The site on bL25, a large ribosomal subunit protein from Paenibacillaceae, poses a mixed chemical problem. Its strands expose hydrophobic side chains among polar and acidic ones, while a nearby loop and helix carry arginines. A binder has to cover the greasy parts without leaving buried polar groups short of partners.

Target sequence: MSTCFQALQRMPMNRAGLKRLRNSGRLPAIVFGSETENVQIHLCAKEFGRWMRTGEGGMIRLNLENHGPMVVSLEAVQRDPVTQDYLHADFIRVKEEEIAQA

Starting design, a 79-residue minibinder: SEITPREAAELFEEMEGNEEAIKAAFGSKEIYEEMLKAVRNGEEYDEEPVRWKLRNAAEALEREGEFRRARRIRRELRR

Computed backbone of the complex, before any changes:
């Protein structure tokens, strides 16, 4: 597993805010499985699209400022039915014990 | 109008026990449970992605013949 994304934390946003974020080339996403609250993030949409086209699936690394690196699994993605653009992604944090089994 | 966290929790609960609807909306039971917990606690959330999840759930419920549950979800999505 060599794919790594640089991610930034964000606040929850309304529809207009998420649209502006996407227009900036960023994919909004959320990371579940934190010991605290879920973390809203964004990452490069082009890099995500490239990764999706490889068909590797599964686990990736996220470098998230102020949280350090983590391993996550892609659990769901939302696409625009007309343009096929990615609109949002759901990740879940993979625990150390699950990484060893993978 | 906006769907409040408490209202979202009620709509998520419409798919409780329906593995196909949960899979369609959340991809996994784990994410369903995490999101349900968050909205039950009144946590702020991105409403747009949640509306997409609810639409996907309603479609799955309709495919399984659960028309009353799907209709309840679709009614709230029209707000």
């Amino acid at each position: 597993m060599s794919t790594c994304f640089q991610a930034l934390q964000r606040m929850p946003m309304n529809r207009a805010g998420l649209k502006r974020l996407r227009n900036s080339g960023r994919l909004p996403a959320i990371v579940f499985g934190s010991e605290t609250e879920n973390v809203q993030i964004h990452l490069c949409a082009k890099e995500f699209g490239r990764w999706m086209r490889t068909g590797e699936g599964g686990m990736i690394r996220l470098n998230l400022e102020n949280h350090g690196p983590m391993v996550v699994s892609l659990e769901a993605v939302q696409r625009d039915p007309v343009t096929q653009d990615y609109l949002h992604a759901d990740f879940i944090r993979v625990k150390e014990e699950e990484i060893a089994q993978a | 109008s906006e769907i409040t966290p408490r209202e979202a929790a009620e709509l998520f609960e419409e798919m409780e026990g329906n593995e196909e609807a949960i899979k369609a909306a959340f991809g996994s039971k784990e994410i369903y449970e995490e999101m349900l917990k968050a909205v039950r606690n009144g946590e702020e959330y991105d409403e747009e992605p949640v509306r997409w999840k609810l639409r996907n759930a309603a479609e799955a419920l309709e495919r399984e013949g659960e028309f009353r549950r799907a209709r309840r979800i679709r009614r709230e999505l029209r707000r």

Every structure and outcome here was computed rather than measured. Each trial was compared with the baseline, the best design up to that point, and its edits were carried forward only if it became the new baseline.

## Trial 1: Asp46→Glu

The binder's loop residue Asp46 made a salt bridge with target Arg10, hydrogen-bonded to the backbone of Met13 and rested against Leu18. With glutamate there, predicted binding was weaker. The variant could not be placed reliably, but one extra methylene may have pushed the carboxylate past its partners.

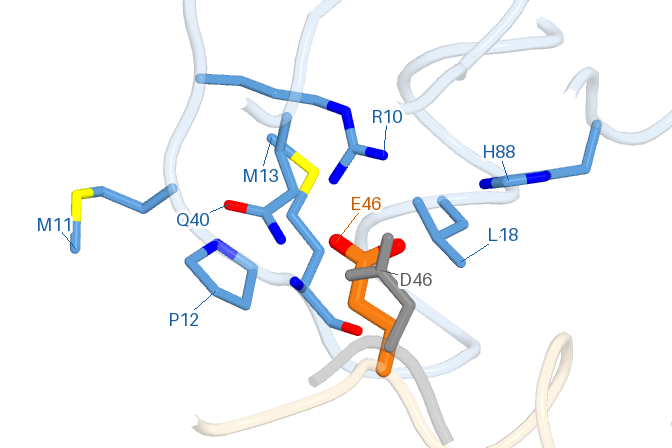
Asp46→Glu overlaid on the baseline pose, with the old side chain gray, the new one orange and target residues, including Arg10, Met13 and Leu18, blue. Dashes in these pictures mark polar contacts in a single prediction; the description keeps to bonds found in a majority of the models.

## Trial 2: Glu34→Ser

Glu34, on binder helix 3, lay against target Phe32. Serine brought a large predicted gain and entered the baseline. It hydrogen-bonded to target Asn38, while the binder's Glu44 backbone and Tyr45 ring engaged target Gln40, and binder Glu48 reached target Leu18. Removing a long, charged side chain probably let the surfaces settle together.

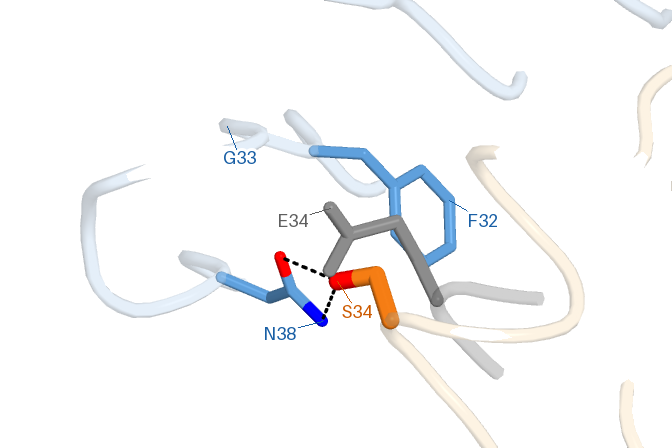
Glu34→Ser beside target Phe32, Gly33 and Asn38.

## Trial 3: Tyr45→Phe and Lys53→Tyr

Tyr45, in the binder loop, contacted target Ile30 and Gln40 and hydrogen-bonded to Asn38. Lys53, on binder helix 4, formed a salt bridge with target Asp90. The double edit came out far behind in the prediction, with no dependable pose. It removed both a hydroxyl and a positive charge, and either loss could have mattered.

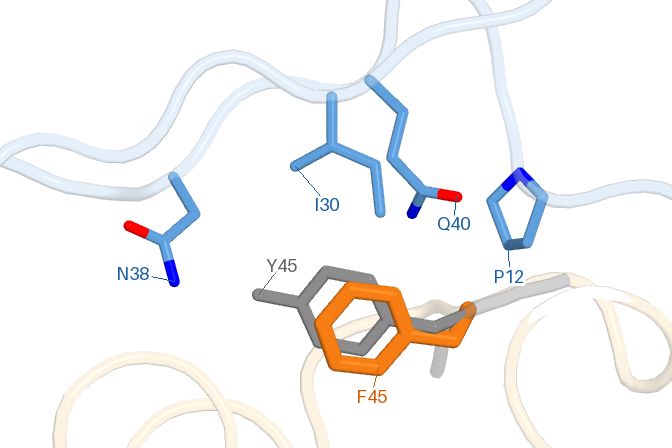
Tyr45→Phe overlaid on the baseline pose, near target Pro12, Ile30, Asn38 and Gln40.

## Trial 4: Glu48→Asn

On binder helix 4, Glu48 paired with target Arg22 and leaned on Leu18. Asparagine made the modelled interaction much weaker. No trustworthy arrangement emerged, though a shorter, neutral side chain would be a poor partner for that arginine.

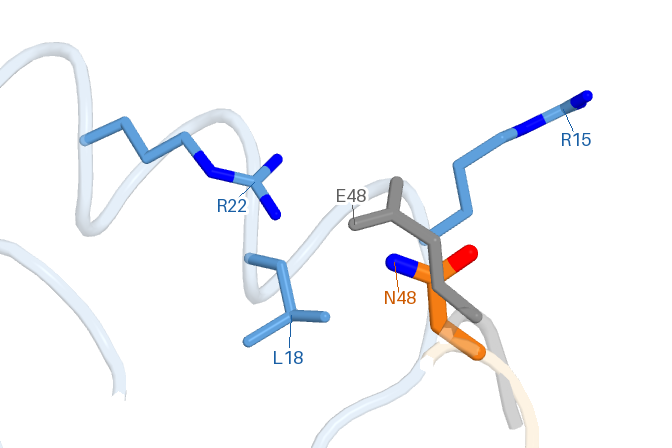
Glu48→Asn superimposed on the baseline, with target Arg15, Leu18 and Arg22.

## Trial 5: Lys53→Val

This edit changed only binder Lys53, the partner of target Asp90. Predicted affinity was far lower, and the binder's placement became uncertain. Valine cannot form a salt bridge, and its branching close to the backbone may also have strained the helix.

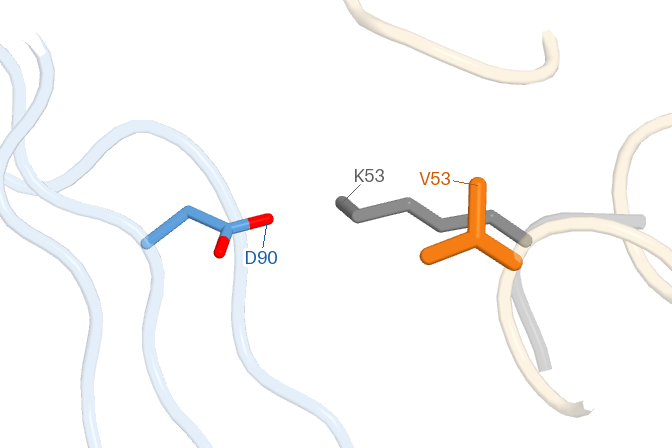
Lys53→Val on the baseline pose, opposite target Asp90.

## Trial 6: Glu43→Asn

Glu43, in the binder loop, had sat near the like-charged target Glu37 in the starting design but had no stable contact in the baseline. The edit gave a predicted loss. Asn43 grazed target Glu37, and binder Trp52 gained contact with target His88, neither of which explains the result.

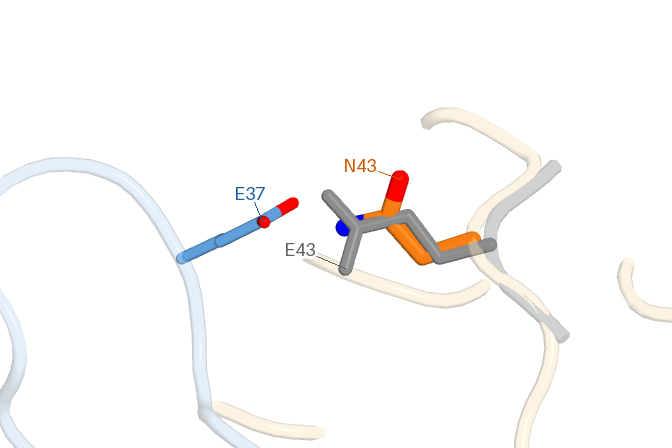
Glu43→Asn with target Glu37.

## Trial 7: Lys53→Asn

Here a neutral amide replaced the binder lysine that paired with target Asp90. Predicted binding was much weaker, and no clear pose emerged. Since polar and hydrophobic replacements had both fared badly, the likely requirement was lysine's charge and reach.

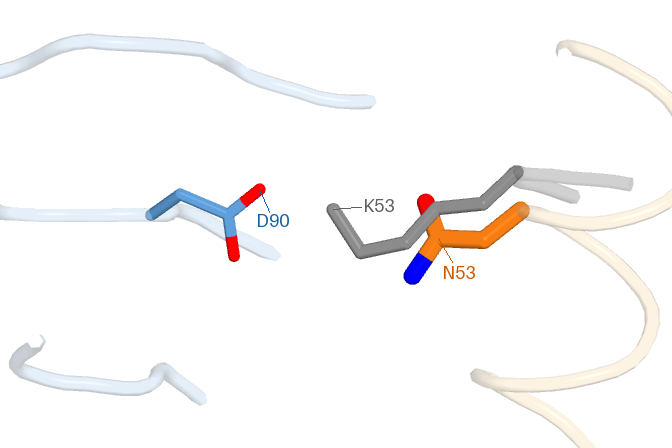
Lys53→Asn overlaid on the baseline pose, with target Asp90.

## Trial 8: Tyr45→Leu

Leucine replaced the binder tyrosine that spanned target Ile30, Asn38 and Gln40. The variant came out behind in the prediction. Leu45 only brushed target Pro12 and Gln40, and the binder's Glu44 lost its backbone hydrogen bond to Gln40. New packing of binder Ile31 and Trp52 against target Ile92 and His88, respectively, apparently did not compensate.

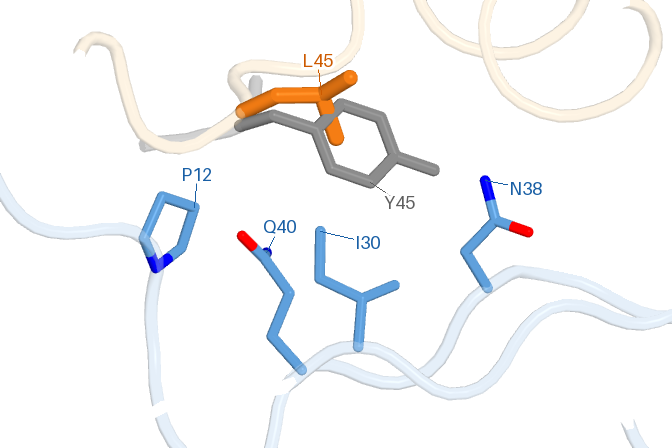
Tyr45→Leu among target Pro12, Ile30, Asn38 and Gln40.

## Trial 9: Asp46→Gly and Glu47→Phe

Binder Asp46 engaged target Arg10, Met13 and Leu18, whereas its helix 4 neighbour Glu47 only skimmed Met13. Predicted affinity was essentially unchanged, so the baseline stayed. Gly46 gave up the salt bridge, but Phe47 lay against target Asn14 and Arg15 and made a backbone-to-backbone hydrogen bond with Met13. Binder Pro49 also reached target Ile30. The new contacts may have offset the lost ones.

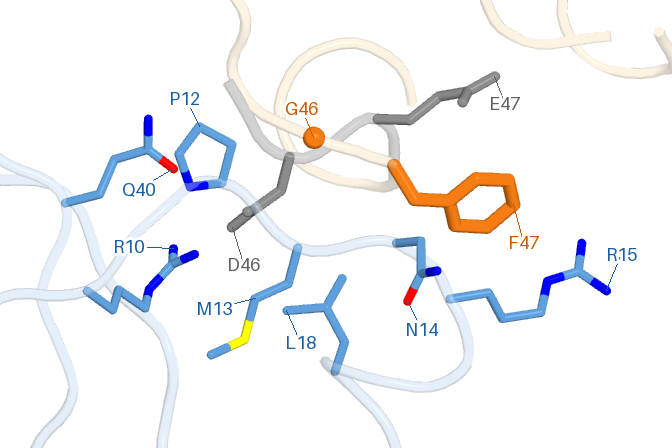
Asp46→Gly and Glu47→Phe near target Arg10, Met13, Asn14, Arg15 and Leu18.

## Trial 10: Glu48→Tyr

An aromatic ring replaced the binder glutamate that contacted target Leu18 and Arg22. The predicted loss was large, and the pose was unresolved. Tyrosine and asparagine differ greatly in size but both lack a charge, which points to the missing salt bridge as the shared cause.

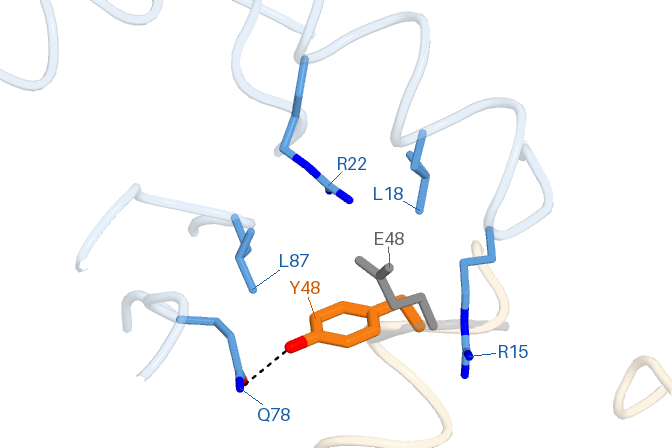
Glu48→Tyr on the baseline pose, with target residues including Arg15, Leu18 and Arg22.

## Trial 11: Tyr45→Pro

Proline took the place of binder Tyr45, which had touched target Ile30, Asn38 and Gln40. The modelled interaction got far weaker. The binder shifted, its Glu44 backbone let go of target Gln40, and Pro45 made only glancing contact with target Pro12 and Met13. Besides removing the aromatic ring, proline's constrained backbone may have reshaped the loop.

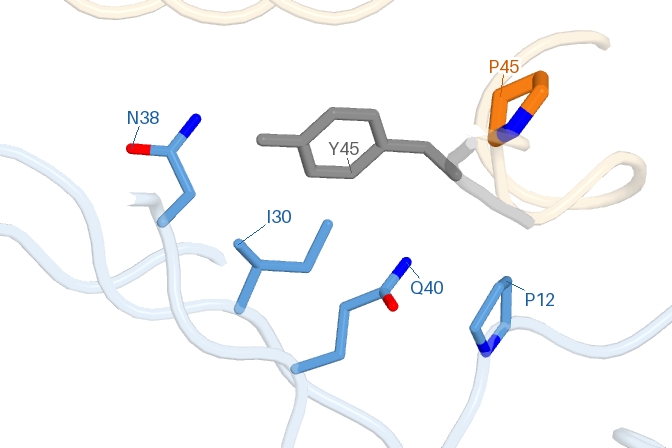
Tyr45→Pro with target Pro12, Ile30, Asn38 and Gln40.

## Trial 12: Asp46→Phe

This edit put a bulky hydrophobe where binder Asp46 had met target Arg10, Met13 and Leu18. It fell far behind in the prediction and gave no reliable pose. Phenylalanine cannot reproduce the carboxylate's polar bonds and may have crowded the site as well.

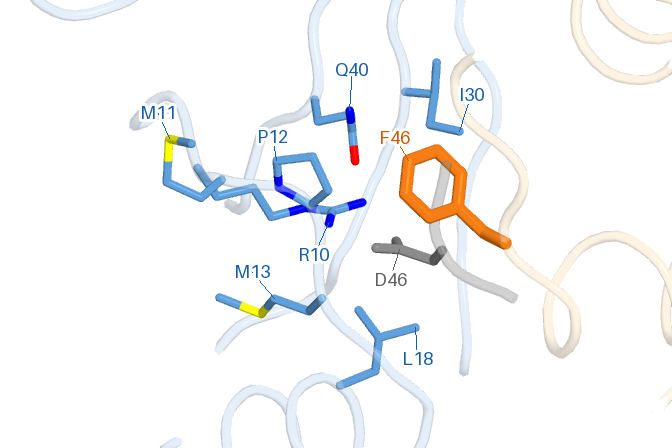
Asp46→Phe superimposed on the baseline, near target Arg10, Met13 and Leu18.

## Trial 13: Ser34→Asn and Tyr45→Leu

Binder Ser34 and Tyr45 both hydrogen-bonded to target Asn38, and the tyrosine also covered Ile30 and Gln40. With the two edits, predicted binding was stronger, and this became the baseline. Asn34 settled against target Phe32, while Leu45 made only light contacts. Binder Ile31 reached target Ile92, and binder Glu43 hydrogen-bonded to target Asn38.

Leucine alone had been a predicted loss on the same baseline in trial 8, so the gain appears to trace to Asn34. Its amide may offer more packing surface than serine without glutamate's charge.

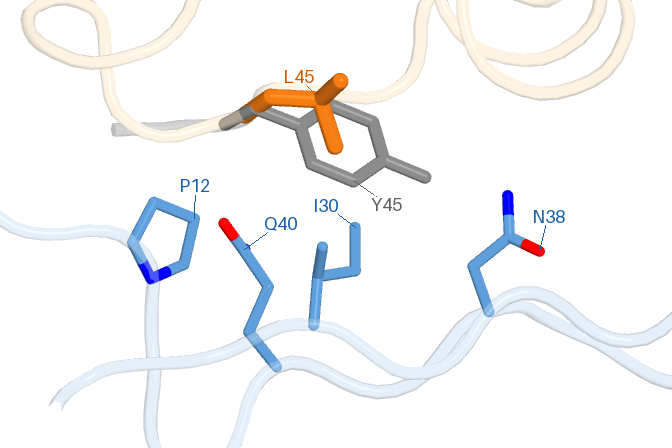
The Tyr45→Leu edit of this pair, with target Pro12, Ile30, Asn38 and Gln40.

## Trial 14: Trp52→Asn

Trp52, on binder helix 4, lay across target Gln78, Leu87 and His88. Predicted affinity was higher with asparagine, which was carried forward. Asn52 kept only the Gln78 contact, and binder Asp46 lost a backbone hydrogen bond to target Gln40. The contacts do not account for the gain, though a small polar residue may simply have been easier to accommodate.

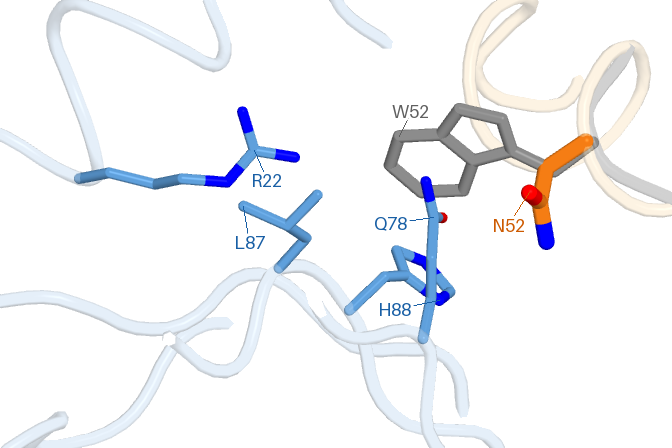
Trp52→Asn beside target Arg22, Gln78, Leu87 and His88.

## Trial 15: Asp46→Glu and Lys53→Glu

Binder Asp46 paired with target Arg10 and also contacted Met13, Leu18 and Gln40, while binder Lys53 paired with target Asp90. Making both glutamate caused a large predicted loss and left the pose in doubt. The first edit had been unfavorable alone, and the second probably set two negative charges against each other, but their shares cannot be separated.

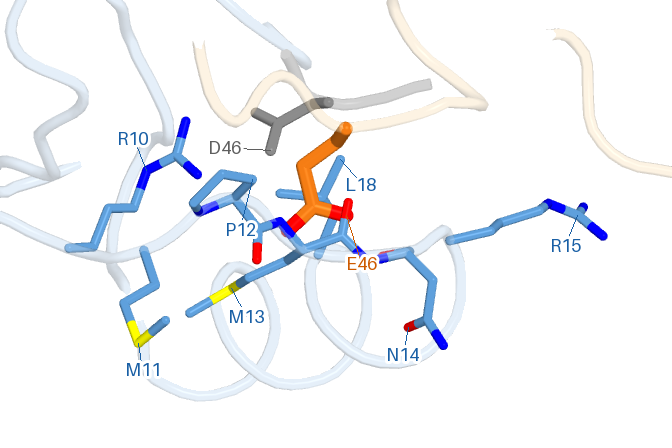
Asp46→Glu overlaid on the baseline pose, near target Arg10, Met13, Arg15 and Leu18.

## Trial 16: Leu45→Tyr and Pro49→Thr

Binder Leu45 lightly touched target Pro12, Ile30 and Gln40, and Pro49, on binder helix 4, rested on target His88. The pair came out ahead in the prediction and was kept. Tyr45 again covered target Ile30 and Gln40 and hydrogen-bonded to Asn38, while Thr49 retained the His88 contact. Binder Asn34 gained a hydrogen bond to the backbone of target Gly33, and binder Glu43 lost its bond to Asn38. Restored tyrosine contacts are a plausible reason, but neither edit was tested alone on this baseline.

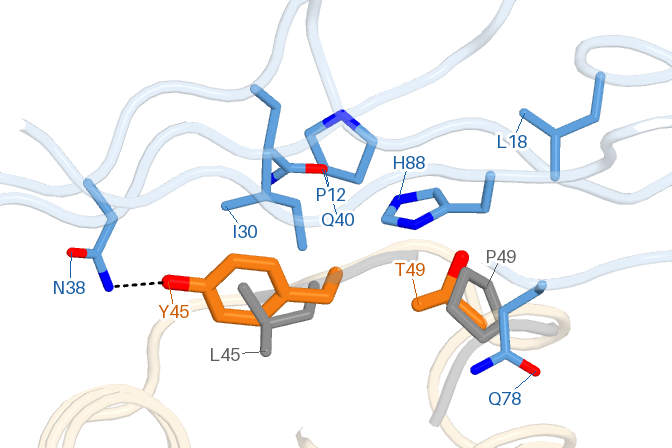
Leu45→Tyr and Pro49→Thr with target residues including Ile30, Asn38, Gln40 and His88.

## What the predictions favor

The best design overall was that of trial 16, which differed from the start by Glu34→Asn, Pro49→Thr and Trp52→Asn. Its predicted binding was far stronger than the starting design's, and its interface was modelled with confidence.

Final sequence: SEITPREAAELFEEMEGNEEAIKAAFGSKEIYENMLKAVRNGEEYDEETVRNKLRNAAEALEREGEFRRARRIRRELRR

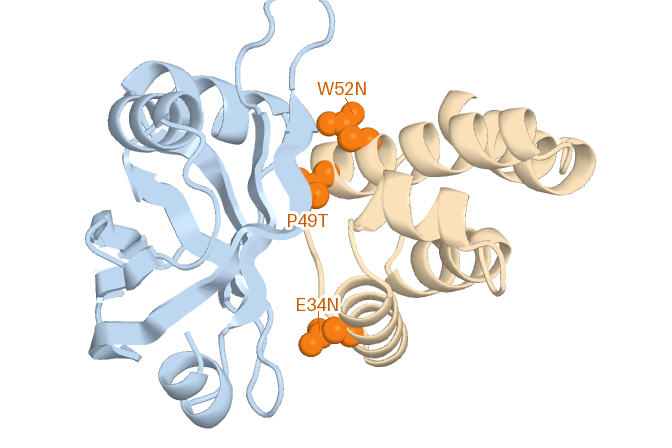
The final complex, with the target pale blue, the binder pale orange and side chains that differ from the start as orange spheres.

The predictions favor three charge pairs: binder Asp46 with target Arg10, binder Glu48 with target Arg22, and binder Lys53 with target Asp90. They also favor tyrosine at binder position 45, offering a ring to target Ile30 and Gln40 and a hydrogen bond to Asn38. Binder Ile31 and Met35 covered target Phe32, though neither was varied. At binder positions 34 and 52, compact, neutral polar side chains did best.

The changes to avoid, by these predictions, are removing the charge at binder position 48 or 53, glutamate at 34, proline at 45 and a larger side chain at 46. Losing Asp46 was tolerated only when glycine there came with phenylalanine at 47.